Interviewer: The target is the NIF system FeS cluster assembly NifU N-terminal domain-containing protein from Candidatus Lloydbacteria.

Target sequence: MDPLYQEHILEHYRHPHNRGRLEDFDVKHKGVNVSCGDDLTLYLKWGLPAEGSAQERGTVLKDIAFEGFGCAISQSGASMLSDKVKGMTKEAIRVFEPADMYALYGTTISPAREKCALLALHTLKEALGK

Starting minibinder: GVSSAEADRYIREAERYVDRLRRLPKASAALRREVFRFLFLAHEVVRESGDDEATERFDRTDDEIQEVFAAD

The two are predicted to dock like this:
Amino acid sequence: MDPLYQEHILEHYRHPHNRGRLEDFDVKHKGVNVSCGDDLTLYLKWGLPAEGSAQERGTVLKDIAFEGFGCAISQSGASMLSDKVKGMTKEAIRVFEPADMYALYGTTISPAREKCALLALHTLKEALGK
Amino acid sequence: GVSSAEADRYIREAERYVDRLRRLPKASAALRREVFRFLFLAHEVVRESGDDEATERFDRTDDEIQEVFAAD
Repeated sequence: MDPLYQEHILEHYRHPHNRGRLEDFDVKHKGVNVSCGDDLTLYLKWGLPAEGSAQERGTVLKDIAFEGFGCAISQSGASMLSDKVKGMTKEAIRVFEPADMYALYGTTISPAREKCALLALHTLKEALGK
Repeated sequence: GVSSAEADRYIREAERYVDRLRRLPKASAALRREVFRFLFLAHEVVRESGDDEATERFDRTDDEIQEVFAAD
């Protein structure tokens, strides 16, 4: 079944979470899908966890934003991924695999759409190296 | 503000993209990018109009464009 028949995918496409820019960011990184004309720019802000921790648990992704233009699959993927990874440590994000990304979609992603579905994850993984 | 008439012009442009895309065996990367930029702008304009009927009409047309791209 086409992923666009999934209500949560359409919701994230039509009303994306975290779309925009961050004014105060640590990392800005652009990923592209040259075969489809998609692009995605991520803005990442690292920091310590919010109050309520007596012990430092390590640096977490305090805020994330994305911008760019692309198909519904890549845009909804960026929206869902940004929600999922906000608050995670770099280590937790590093072990996030394509299978975890497909779990966010909650449906089978055809081979033809894999590059679109994984654009946000690959862009994020590249941004971690900056 | 954005009027319902202005929103309608963007929706009609989206409908012209549907027709154009259906007549092509496969849209080029450049055409896809043109359409993606247009859809982002049109969505903002239509939403700003506050016209719920226009929004539903645009969403249906946008879905058609996405389905054409998915068939590639």

Designer: Every structure and binding outcome here is computed, not measured.

Interviewer: Is binding preserved with R37V, in the binder's second helix?

Designer: No, predicted binding is reduced, so Arg37 stays. Neither design has a reliable placement on the target, so contacts cannot explain the difference.

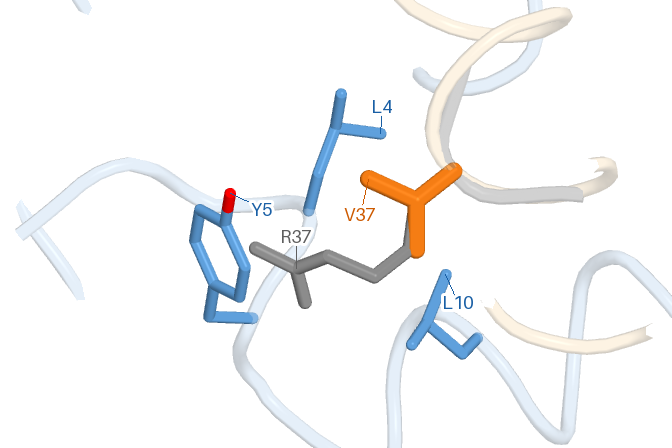
R37V near target Leu4, Tyr5 and Leu10, with the old binder laid onto the new pose, the old side chain gray, the new orange and target residues blue. The close-ups each come from a single predicted structure, whose polar contacts are dashed; the description keeps to bonds found in a majority of the models.

Interviewer: Does A70F, in the third helix, reduce affinity?

Designer: No, it greatly raises predicted affinity and becomes the best design so far. The binder now has a credible pose, with Phe70 against target Cys71, Arg113 and Cys116. The ring probably covers surface that alanine cannot reach.

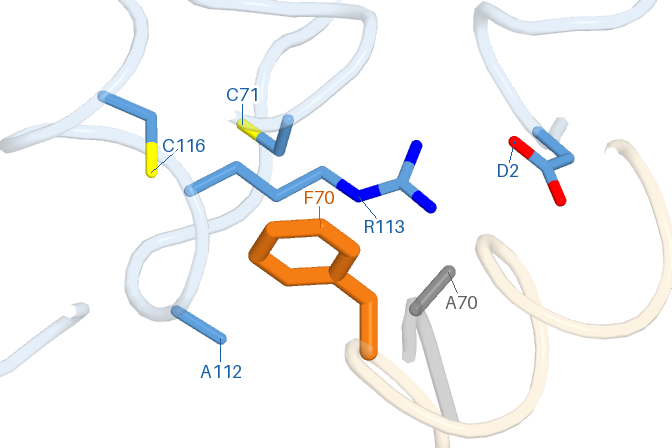
A70F with target Cys71, Arg113 and Cys116.

Interviewer: Does F36H, in the second helix, outperform that design?

Designer: No, it is predicted to do far worse. Binder Phe36 rests against target Gly37, Phe69, Gly70 and Cys71. Histidine loses Gly37 but hydrogen-bonds to the Gly70 backbone, apparently a poor trade for a hydrophobic ring.

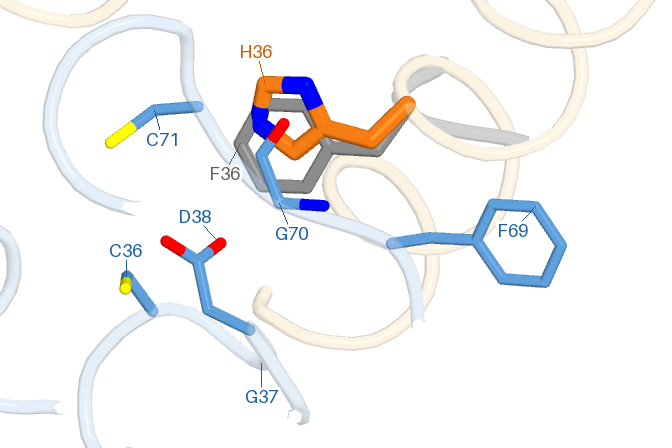
F36H with target Gly37, Phe69, Gly70 and Cys71.

Interviewer: Is binding preserved with F36N?

Designer: No, modelled binding falls sharply. Of that target patch, asparagine reaches only Gly70. Both replacements are smaller and more polar, suggesting that the site favors nonpolar bulk. The binder keeps Phe36.

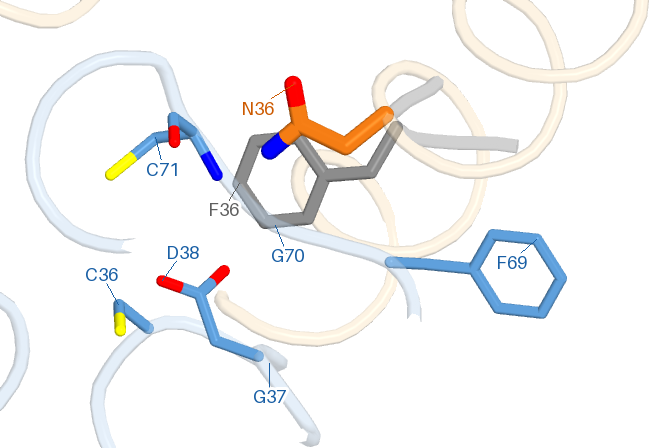
F36N with target Gly37, Phe69, Gly70 and Cys71.

Interviewer: Does R37E reduce affinity?

Designer: Yes, predicted affinity drops steeply. Binder Arg37 lies against target Phe69, whereas the glutamate candidate cannot be placed with confidence. Since valine also fares worse, arginine's length, positive charge or both may matter.

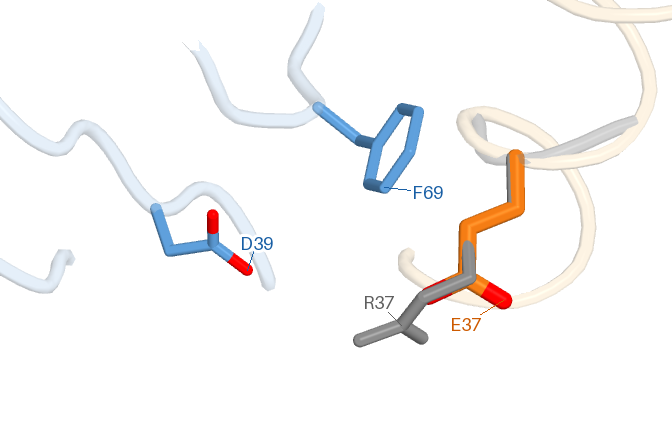
R37E laid onto the earlier design's pose, near target Asp39 and Phe69.

Interviewer: Does combining R47M, E67L and D72Y outperform the best design so far?

Designer: No, they are predicted to perform alike, so none is kept. In the second helix, Arg47 grazes target Arg14 and His15, and methionine only His15. In the third, Leu67 trades a hydrogen bond to target Tyr5 for packing against Asp2, Leu4 and Tyr5. At the binder's tail, Asp72 skims target Ala112, while tyrosine lies against Ala112, Arg113 and Cys116. Gains and losses may cancel.

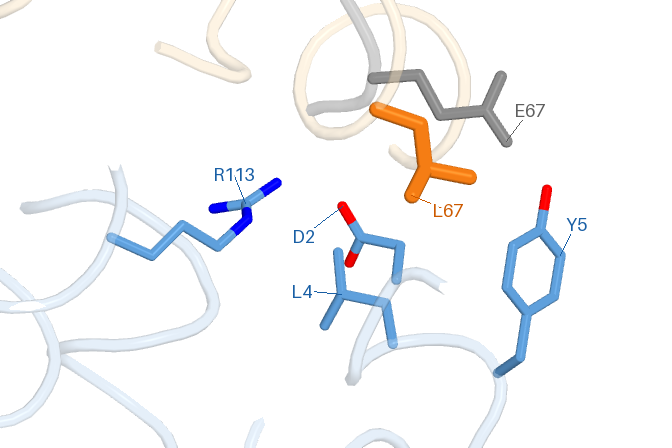
E67L with target Asp2, Leu4 and Tyr5.

Interviewer: Is binding preserved with Q66H, in the third helix?

Designer: No, it is reduced in the prediction. Gln66 touches target Leu4 and Ala72 and hydrogen-bonds to Tyr13 and the Ala72 backbone. Histidine adds packing against Tyr13 and Cys71 but loses the Tyr13 bond. Elsewhere, binder Arg32 gains a salt bridge to target Asp38, while binder Phe36 loses target Gly37 and Phe69. The rigid ring may disturb the fit.

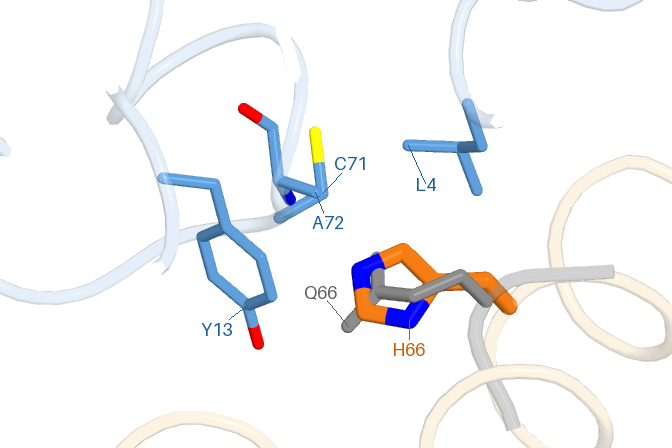
Q66H with target Leu4, Tyr13, Cys71 and Ala72.

Interviewer: Does D63L, in the same helix, reduce affinity?

Designer: No, it raises computed affinity and is carried forward. Aspartate forms a salt bridge with target Arg14, whereas leucine meets target Leu10. Burying hydrophobic surface seems worth more here than the charge pair.

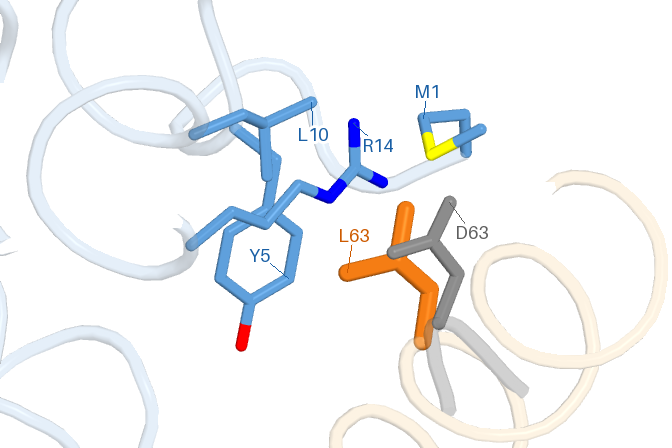
D63L with target Tyr5, Leu10 and Arg14.

Interviewer: Does a candidate with H43R, D59Q and L63D outperform that design?

Designer: No, it is expected to underperform. In the second helix, Arg43 replaces histidine's hydrogen bond to the target Arg14 backbone with one to Tyr13. In the third, Gln59 still touches Arg14 but loses the salt bridge, while Asp63 regains its own and gives up target Leu10. Undoing D63L probably contributes, but each mutation's share is unclear.

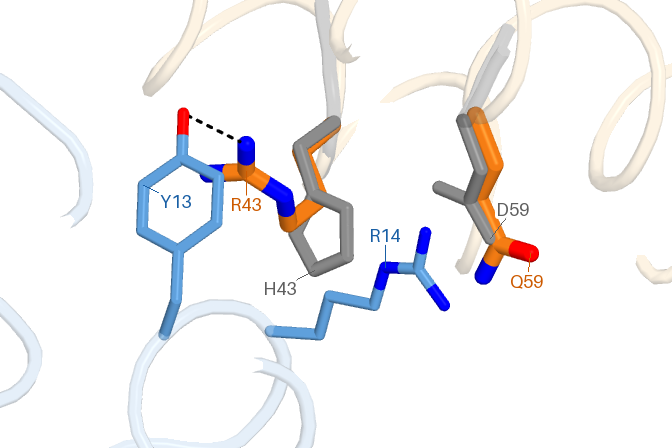
H43R and D59Q with target Tyr13 and Arg14.

Interviewer: Is binding preserved with D62E, in the third helix?

Designer: No, predicted binding is greatly reduced, so Asp62 stays. Both acids touch and hydrogen-bond to target Tyr13, and binder Arg37 even gains a salt bridge to target Asp39. The contacts do not explain this loss.

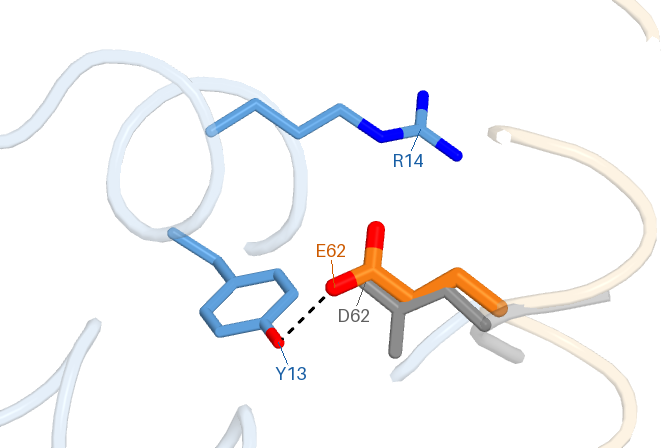
D62E with target Tyr13 and Arg14.

Interviewer: Do D59E, F70I and D72Q together reduce affinity?

Designer: No, they raise modelled affinity, giving the best design so far. Glu59 keeps the packing and salt bridge with target Arg14. Ile70 retains target Arg113 but loses Cys71 and Cys116, and neither residue at binder position 72 makes a lasting contact. Binder His43 also loses its bond to the Arg14 backbone. Glutamate's reach might suit the salt bridge, but the contacts show no clear gain, and no single mutation can be credited.

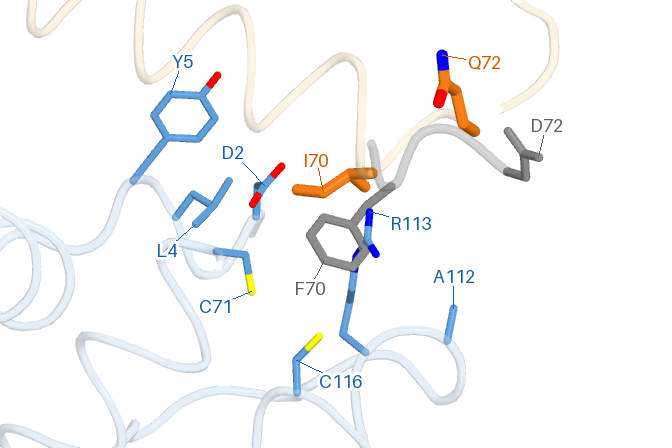
F70I and D72Q with target Cys71, Ala112, Arg113 and Cys116.

Interviewer: Does E59A outperform that design?

Designer: No, it falls far short in the prediction. Alanine loses the salt bridge and only brushes target Arg14. Binder Phe36, Arg47 and Leu63 also lose contacts with target Gly37, Arg14 and Leu10, respectively. Although binder Arg32 gains a salt bridge to Asp38 and His43 recovers its backbone bond, the acid appears to help seat the wider interface.

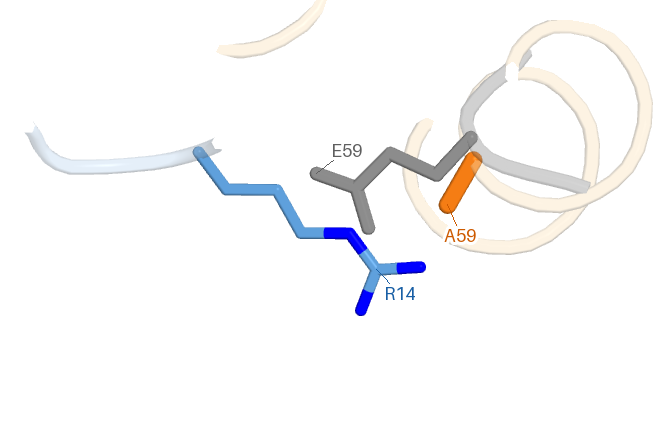
E59A with target Arg14.

Interviewer: Is binding preserved with I70H?

Designer: Yes, predicted binding is essentially preserved, and Ile70 stays. Both side chains lean on target Arg113. Histidine adds a hydrogen bond to it, perhaps offset by the cost of taking a polar ring out of water.

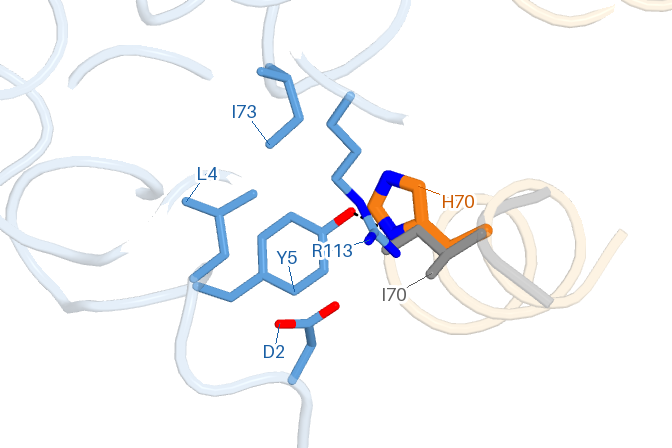
I70H with target Leu4 and Arg113.

Interviewer: Do F40S, R47E and E59A together reduce affinity?

Designer: Yes, computed affinity is much lower. In the second helix, Phe40 contacts target Arg19 and Phe69, while serine keeps only Phe69. Glu47 loses arginine's hydrogen bond to the target Arg14 backbone and scarcely reaches His15, and Ala59 again loses its salt bridge. Binder Arg32 and His43 gain bonds to the backbones of target Cys36 and Arg14. E59A alone causes a large drop, so the cost of the other mutations is unknown.

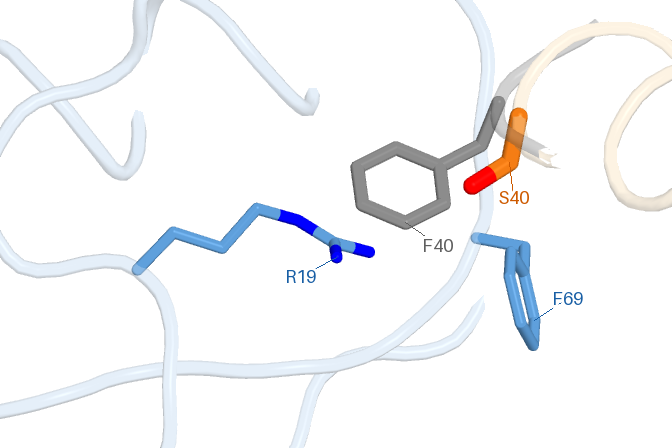
F40S with target Arg19 and Phe69.

Interviewer: Does E67Q outperform the best design so far?

Designer: No, their predicted binding is alike, and Glu67 stays. Glutamine still touches target Tyr5 but loses the hydrogen bond, and binder Leu63 loses its Tyr5 contact. Both interactions seem dispensable.

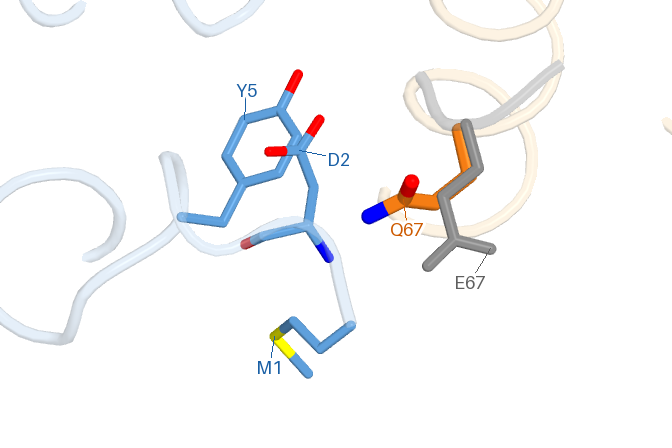
E67Q with target Met1, Asp2 and Tyr5.

Interviewer: Is binding preserved with Q66V?

Designer: No, it is predicted to be far weaker, with no dependable pose. Valine's short, nonpolar side chain cannot make glutamine's hydrogen bonds to target Tyr13 and the Ala72 backbone. Histidine keeps the backbone bond and suffers less, which suggests that both bonds help.

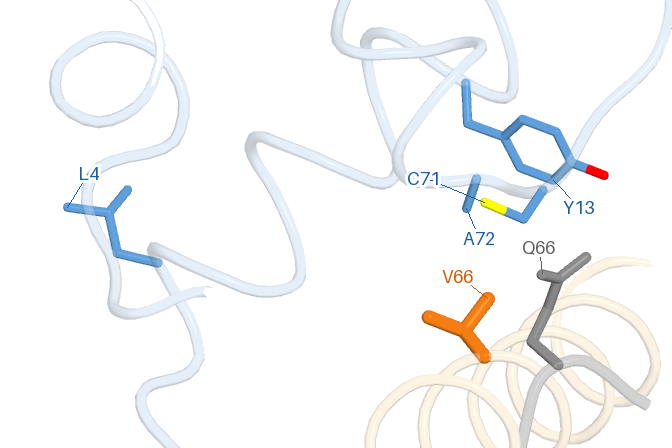
Q66V with target Leu4, Tyr13 and Ala72.

Interviewer: Which design ranks best overall?

Designer: The one carrying D59E, D63L, A70I and D72Q relative to the start. It is predicted to bind far better than the starting design, with a confidently modelled interface.

Its sequence: GVSSAEADRYIREAERYVDRLRRLPKASAALRREVFRFLFLAHEVVRESGDDEATERFERTDLEIQEVFIAQ

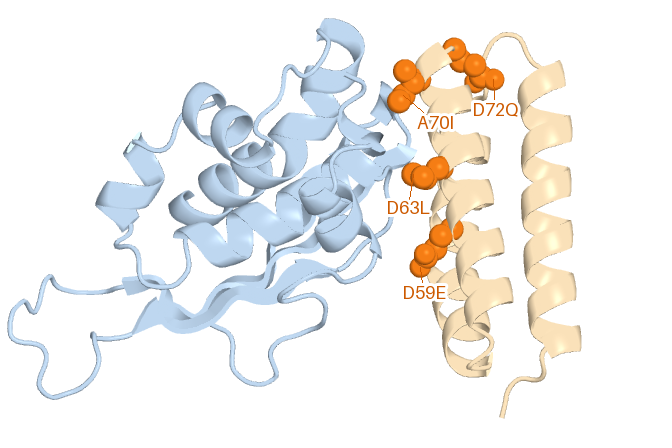
The whole final complex, with the target pale blue, the binder pale orange and side chains that differ from the start as orange spheres.

Interviewer: What does this target want from a binder?

Designer: On the binder's second helix, the predictions favor a hydrophobic ring at 36, against target Gly37 and the Phe69 to Cys71 loop, and arginine at 37 beside Phe69. Binder Phe40, His43 and Arg47 also make contact, though their individual worth is unresolved.

On the third helix, they favor an acid at 59 for target Arg14, aspartate at 62 for Tyr13, leucine at 63 for Leu10, and glutamine at 66 to link Tyr13 with the Ala72 backbone. Position 70 seems to need more bulk than alanine against target Arg113, with phenylalanine, isoleucine and histidine all accommodated. Binder positions 67 and 72 look tolerant.

The predictions argue against smaller polar residues at 36, valine or glutamate at 37, alanine at 59, histidine or valine at 66, and even the conservative change to glutamate at 62.